The starting design was a 73-residue minibinder modelled against a bacterial ferredoxin, which it gripped with its second and third helices and with its loops.

Target sequence: MADSEKQQSQLESMAAQVGVLDARRHIFLCCDQTKPKCCAPEAGLAAWDYLKRRLSELGLERAGILRTKANCLRVCLHGPVAVVYPDGVWYHSMTIDNIERVIQEHLIGGKVVAEFAFVERPLP

Starting binder: SMPDRIVARAESIVDGNDRDLDDITYMELLAALLRVKVRDPENPRYRRALFRFYVFMALMAESGESGFEFDLS

Predicted complex (target, then binder):
Amino acid sequence: MADSEKQQSQLESMAAQVGVLDARRHIFLCCDQTKPKCCAPEAGLAAWDYLKRRLSELGLERAGILRTKANCLRVCLHGPVAVVYPDGVWYHSMTIDNIERVIQEHLIGGKVVAEFAFVERPLP
Amino acid sequence: SMPDRIVARAESIVDGNDRDLDDITYMELLAALLRVKVRDPENPRYRRALFRFYVFMALMAESGESGFEFDLS
Repeated sequence: MADSEKQQSQLESMAAQVGVLDARRHIFLCCDQTKPKCCAPEAGLAAWDYLKRRLSELGLERAGILRTKANCLRVCLHGPVAVVYPDGVWYHSMTIDNIERVIQEHLIGGKVVAEFAFVERPLP
Repeated sequence: SMPDRIVARAESIVDGNDRDLDDITYMELLAALLRVKVRDPENPRYRRALFRFYVFMALMAESGESGFEFDLS
């Protein structure tokens, strides 16, 4: 594909529209849609749909809170699993109710939800 | 410095080098760029590197080259 400068410009426009330059936190949620390694696939998708909707409803993307669905975070137990960066906090048992607690207490309130946190490892 | 090494690695990847990495390594590099930018938010190189790497990861996700879904819309 010969027109990489045009593709790059289009992607830059998209990223600017979603506010990547103002991003301050990013949550990755494990959603294995093919094999139930950490949880049933429908539980992972329900958690993802809830997270996406709630962040939008609360205006948190505009506040620099981004989210990404991952097929595998290599923690294949007690799912759904999430990690919040740059804090480096890994959460297990990310059911809809527990995701709401992470949103309110951690993503908004800045406090780790210790009940579900199993690793705290900030990157250097 | 560690921040400069992190940024240089990300820039090299976006420029087309060393792209045979797994999804977790890309995720951790994105996270490291985020930390670097948050710690020094007025640094234009760091802001640009984070921005370009997000775009790169979103491209890989849309092309099916990674197991991430970067919803930039």

Binder helix 2 laid Met27, Ala31 and Leu34 across the target's strands and adjoining loops, while helix 3 set Phe51, Tyr54, Val55 and Leu59 against the target's N-terminal helical region. The binder's tail ran beside the target strand carrying Lys69, and binder Asp22, in a loop, paired with target Arg74. All structures here were predicted, and each verdict on binding was computed from them rather than measured.

## Val55Ala

When Val55Ala was introduced, the predicted complex was tighter. Alanine at this helix 3 position still rested on target Leu11 and Glu12, as valine had. Binder Arg47, Leu50 and Arg52 gained contacts with target Leu21, Val20 and Gln8, respectively, suggesting that the smaller side chain let the helix settle closer. This variant became the parent sequence.

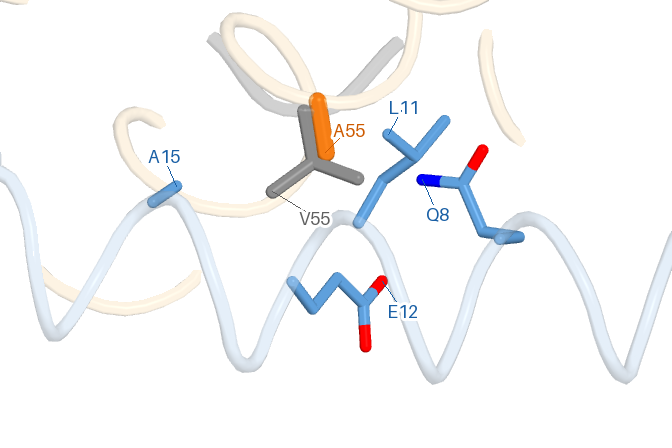
Val55Ala, with the old side chain in gray, the new one in orange, and target Gln8, Leu11, Glu12 and Ala15 in blue. These views use one predicted model apiece and draw its polar contacts as dashes; the description keeps to bonds found in a majority of the models.

## Ala32Ser

Edited by Ala32Ser, the binder was predicted to bind far less strongly. This helix 2 alanine only grazed target Leu123, and serine grazed target Leu123 and Pro124. Some helix 3 contacts disappeared, including binder Leu50 on target Val20, but nothing local explained so large a drop. The replacement was not kept.

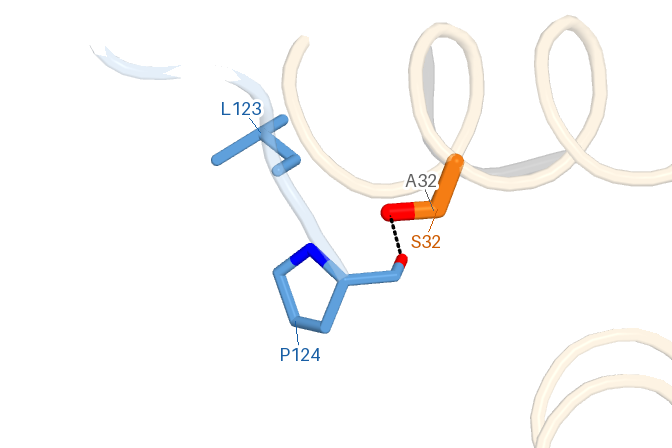
Ala32Ser beside target Leu123 and Pro124.

## Phe51Leu

Against the target, Phe51Leu made for a better predicted binder. In the parent sequence, this helix 3 phenylalanine lay on target Glu12 and Leu21, whereas leucine nestled among target Ala15, Ala16, Val20 and Leu21. A branched aliphatic side chain probably fitted that nonpolar patch better than a flat ring. Leu51 was carried forward with Ala55.

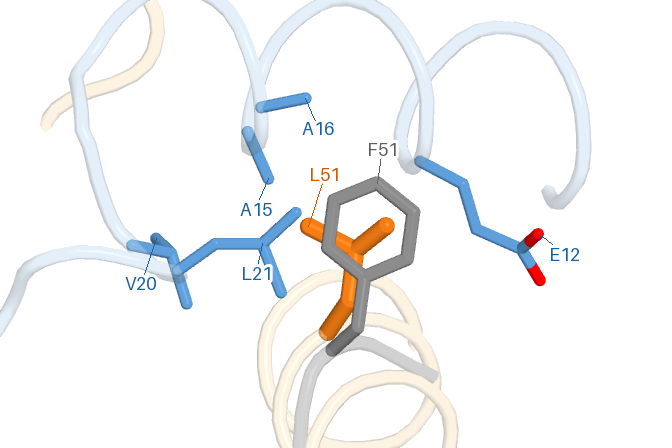
Phe51Leu among target Glu12, Ala15, Ala16, Val20 and Leu21.

## Tyr54Phe and Leu59Glu

With Tyr54Phe and Leu59Glu together in helix 3, the modelled complex was much weaker. Lacking the hydroxyl, Phe54 stayed on target Ala15 and Val20 but no longer reached target Leu66. Glu59 kept leucine's contacts with target Gln7 and Leu11, which put a charge beside a hydrophobic side chain. Either replacement could have been responsible, and both were dropped.

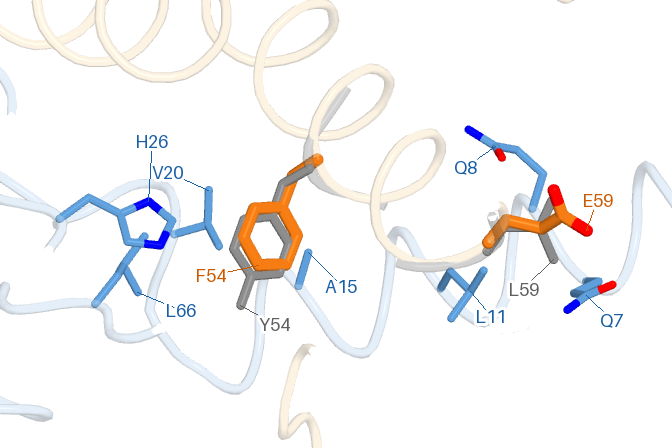
Tyr54Phe and Leu59Glu with target Gln7, Leu11, Ala15, Val20 and Leu66.

## Ala32Ser and Glu69Asp

Carrying both Ala32Ser and Glu69Asp, the binder was expected to bind more strongly. Position 32 still only brushed target Leu123. In the tail, the shorter Asp69 kept the backbone hydrogen bond and packing with target Lys69 but gave up the salt bridge. Nearby, binder Phe70 gained a backbone hydrogen bond to target Arg67, and binder Asp71 a salt bridge to target Lys52.

The tail may have found a better seat, but Glu69Asp was never tried alone, and Ala32Ser only on an earlier parent sequence, so the credit could not be divided. Both joined the parent sequence.

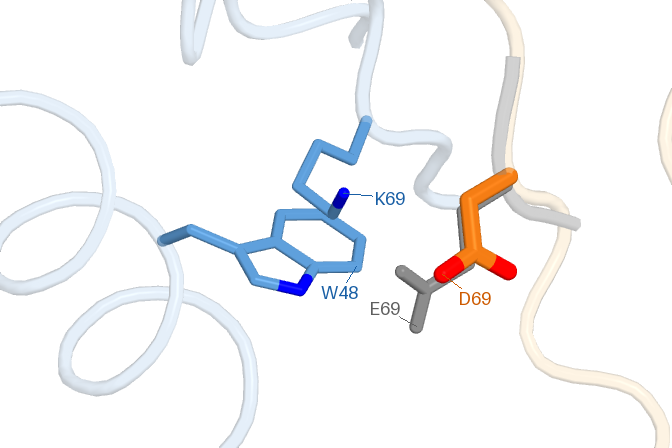
Glu69Asp near target Trp48 and Lys69.

## Asp22Glu

Asp22Glu made for a far worse binder in the prediction. Both acids formed a salt bridge from this binder loop to target Arg74, so charge alone did not account for it. Binder Ile24 lost its contact with target Leu73, hinting that the extra methylene displaced the nearby end of helix 2. Aspartate stayed.

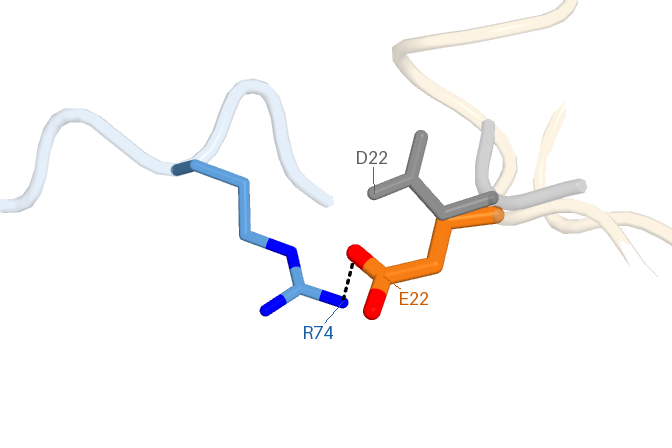
Asp22Glu opposite target Arg74.

## Asp69Arg

Once Asp69Arg was introduced, the computed complex was weaker. Arginine preserved the backbone hydrogen bond and packing with target Lys69, but placed one positive charge next to another. Repulsion may have disturbed the tail, where binder Phe70 lost its hydrogen bond to target Arg67. The parent sequence kept Asp69.

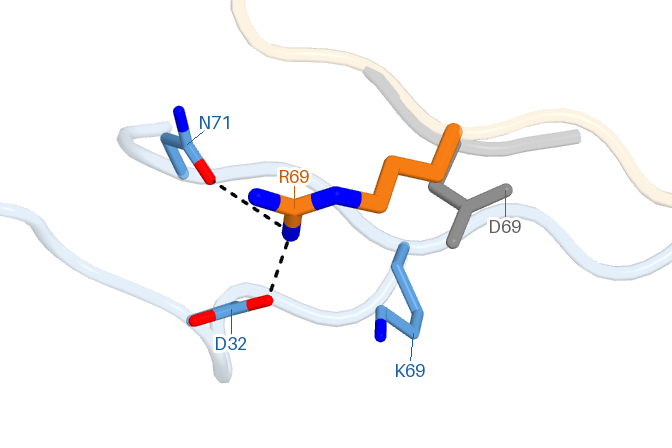
Asp69Arg with target Asp32, Lys69 and Asn71.

## Glu28Tyr

After Glu28Tyr, the binder was predicted to bind about as strongly as before. This helix 2 position exchanged a salt bridge with target Arg121 for packing against target Leu123. The nonpolar contact plausibly made up for the ionic one, and the variant was not adopted.

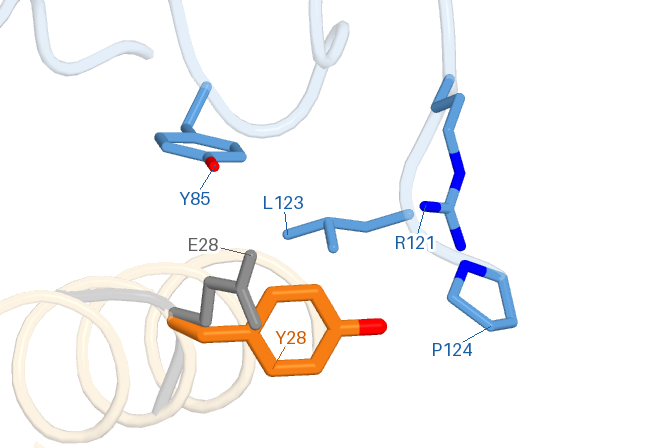
Glu28Tyr near target Tyr85, Arg121, Leu123 and Pro124.

## Phe68Trp and Phe70Trp

Together, Phe68Trp and Phe70Trp made for a much poorer predicted binder. In the tail, Trp68 remained on target Thr68 and Ala70 but lost target Phe28, while Trp70 spread from target Thr68 onto His26 and Phe28. The bulkier rings may have crowded the strand surface shared with binder Met27, which came off target Trp90. Their separate effects were unknown, and both phenylalanines stayed.

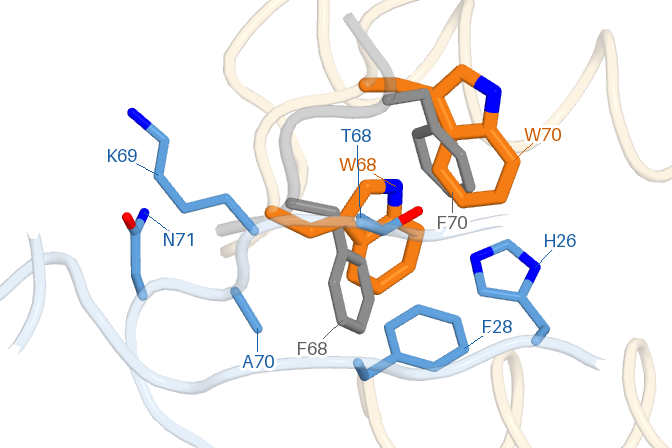
Phe68Trp and Phe70Trp with target His26, Phe28, Thr68 and Ala70.

## Leu34Val and Asp69Asn

When Leu34Val and Asp69Asn were introduced, the predicted complex was weaker. On helix 2, the shorter valine still touched target Ala23 and Arg24 but fell short of Arg25 and Pro86. In the tail, Asn69 held aspartate's contacts with target Lys69, without the complementary charge. Reduced packing, reduced attraction or both could have mattered, and neither replacement was kept.

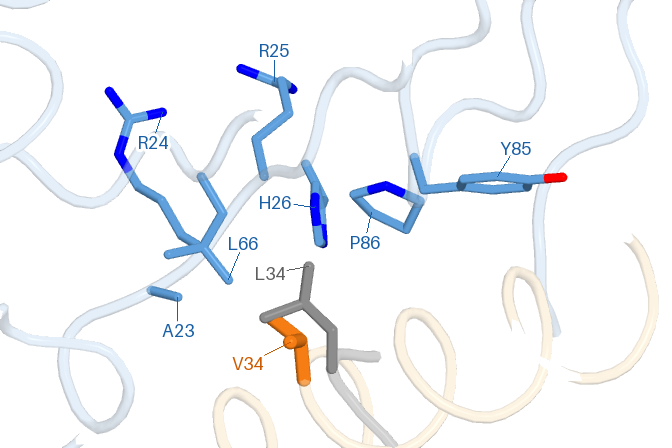
Leu34Val beside target Ala23, Arg24, Arg25 and Pro86.

## Met27Ile and Ser32Ala

Edited by Met27Ile and Ser32Ala in helix 2, the binder was expected to bind far less strongly. Methionine had reached target Phe28, Leu73, Val83, Tyr85 and Trp90, of which the shorter, beta-branched isoleucine retained only Phe28 and Tyr85. Position 32 remained at the fringe of target Leu123. Poorer filling of the hydrophobic patch was a plausible cause, although position 32 had mattered before despite scant contact. The pair was discarded.

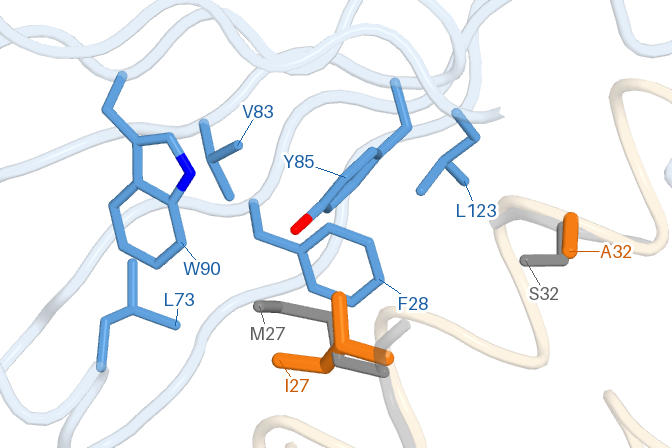
Met27Ile and Ser32Ala with target Phe28, Leu73, Val83, Tyr85, Trp90 and Leu123.

## Arg47Val and Phe70His

Arg47Val with Phe70His made for an essentially unchanged binder in the model. On helix 3, valine still touched target Leu21 but could not reproduce arginine's hydrogen bond to its backbone. His70 kept phenylalanine's contacts and added a hydrogen bond to target Thr68, while neighbouring binder Asp71 lost its salt bridge to target Arg67. Gains and losses may have cancelled, and the parent sequence stood.

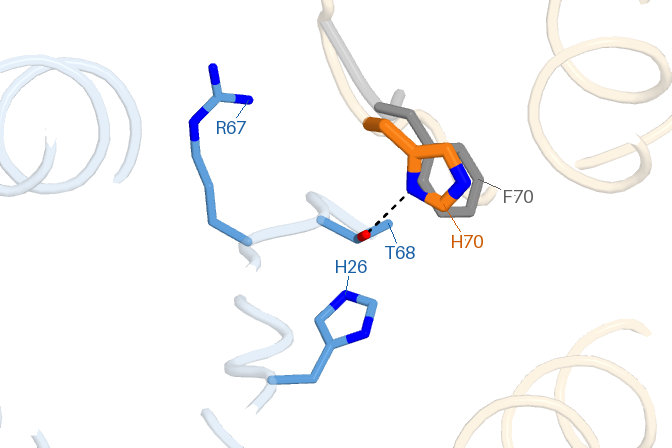
Phe70His alongside target His26, Arg67 and Thr68.

## Val38Tyr

With Val38Tyr in place, the modelled complex was weaker. Both side chains leaned on target Arg24, but binder Leu34, a turn away on helix 2, left target Ala23, Arg24 and Arg25 for target Leu66. The large ring seemed to dislodge its neighbour without gaining a partner of its own. Valine was retained.

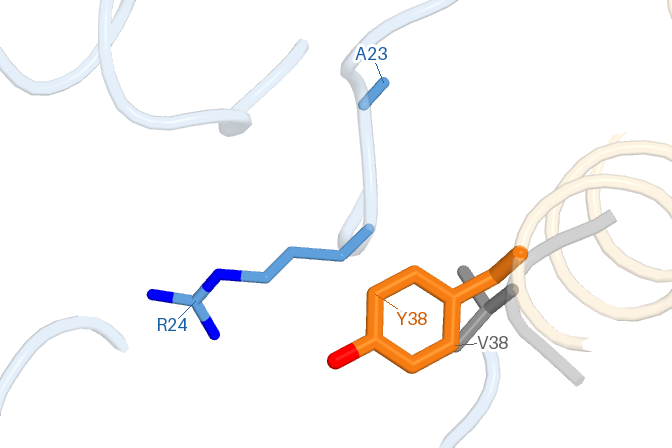
Val38Tyr next to target Ala23 and Arg24.

## Arg52Leu

Given Arg52Leu, the binder was predicted to bind roughly as strongly. This helix 3 arginine had offered packing and a salt bridge to target Glu12, plus a backbone hydrogen bond to target Gln8, while leucine merely skimmed target Leu11 and Ala15. New contacts elsewhere, such as a salt bridge from binder Arg47 to target Asp22, may have compensated. The replacement was not carried forward.

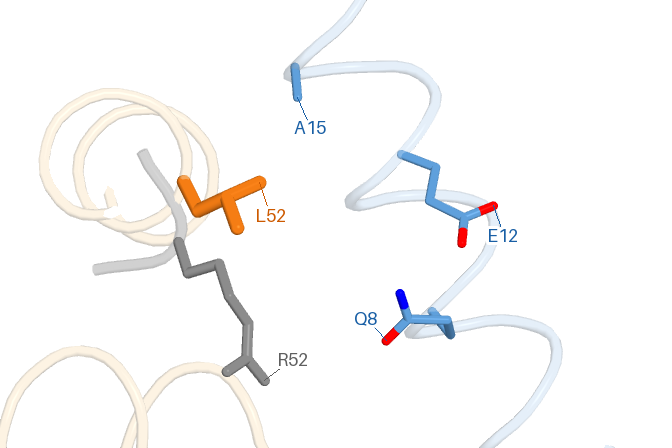
Arg52Leu near target Gln8, Glu12 and Ala15.

## Asp22Pro

Against the target, Asp22Pro made for a far worse predicted binder. Proline removed the loop's salt bridge to target Arg74 and found no lasting contact instead, and binder Ile24 came away from target Leu73 and Arg74. Both the missing charge and proline's restricted backbone could have contributed. The binder kept Asp22.

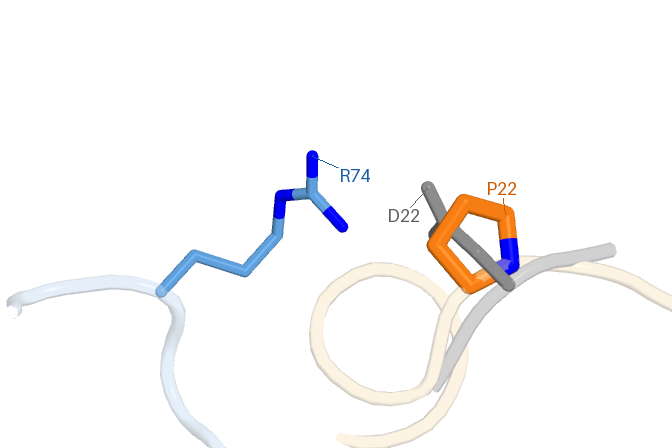
Asp22Pro with target Arg74.

## Arg39Gly

When Arg39Gly was introduced, the computed complex was about as tight as before. Neither residue at this helix 2 position engaged the target consistently, and no other contacts shifted, so the side chain appeared dispensable to the interface. The parent sequence was left as it was.

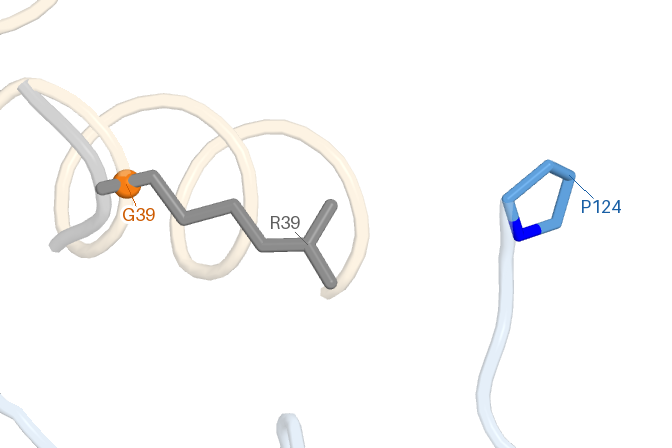
Arg39Gly near target Pro124.

## Leu72Ile

Edited by Leu72Ile, the binder was expected to bind with much the same strength. Near the end of the tail, isoleucine kept leucine's contacts with target Met14 and Val18 and also reached target Leu11. That nonpolar surface apparently accepted either shape, and leucine stayed.

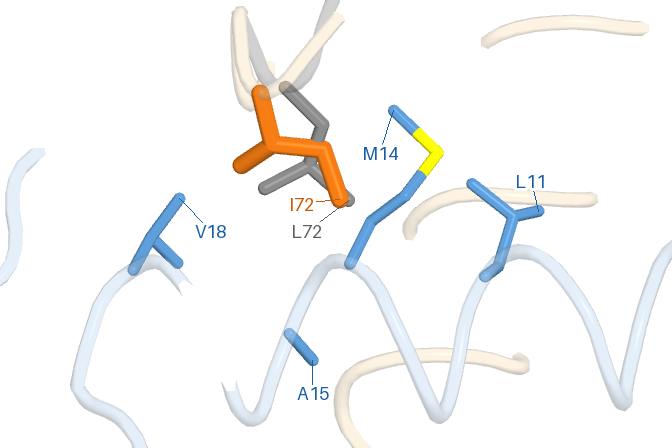
Leu72Ile among target Leu11, Met14, Ala15 and Val18.

## The resulting design and what the target wants

The best design combined Ala32Ser, Phe51Leu, Val55Ala and Glu69Asp. It was predicted to bind far better than the start, with a confidently modelled interface.

Final binder: SMPDRIVARAESIVDGNDRDLDDITYMELLASLLRVKVRDPENPRYRRALLRFYAFMALMAESGESGFDFDLS

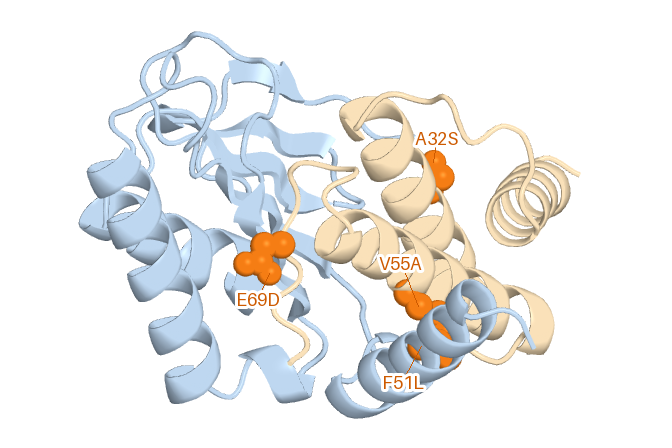
The whole final complex, with the target in pale blue, the binder in pale orange and the side chains that differ from the start as orange spheres.

The predictions favored nonpolar side chains closely matched in size to the target surface. Against the target's helical region, that meant a small residue at binder position 55 and an aliphatic leucine at 51, with Tyr54 and Leu59 retained. Over the target's strands and loops, they favored the binder's long, flexible Met27, Leu34 and compact Val38, plus Phe68 and a modest ring at 70 in a tail paired to the target's backbone. The evidence for binder positions 27, 34, 54, 59, 68 and 70 came only from paired replacements.

Facing the target's basic residues, the predictions favored short acids: binder Asp22 at target Arg74 and, less certainly, binder Asp69 beside target Lys69. Binder positions 28, 39, 52 and 72 tolerated the replacements tried, as did Arg47Val with Phe70His, while Ser32 appeared in both an improved and a much poorer variant.

The changes to avoid, by these predictions, were a longer acid or proline at binder position 22, a positive charge at 69 and a bulky ring at 38. Also disfavored were the pairs that shortened 27 or 34, put tryptophans at 68 and 70, or combined Phe54 with a charge at 59.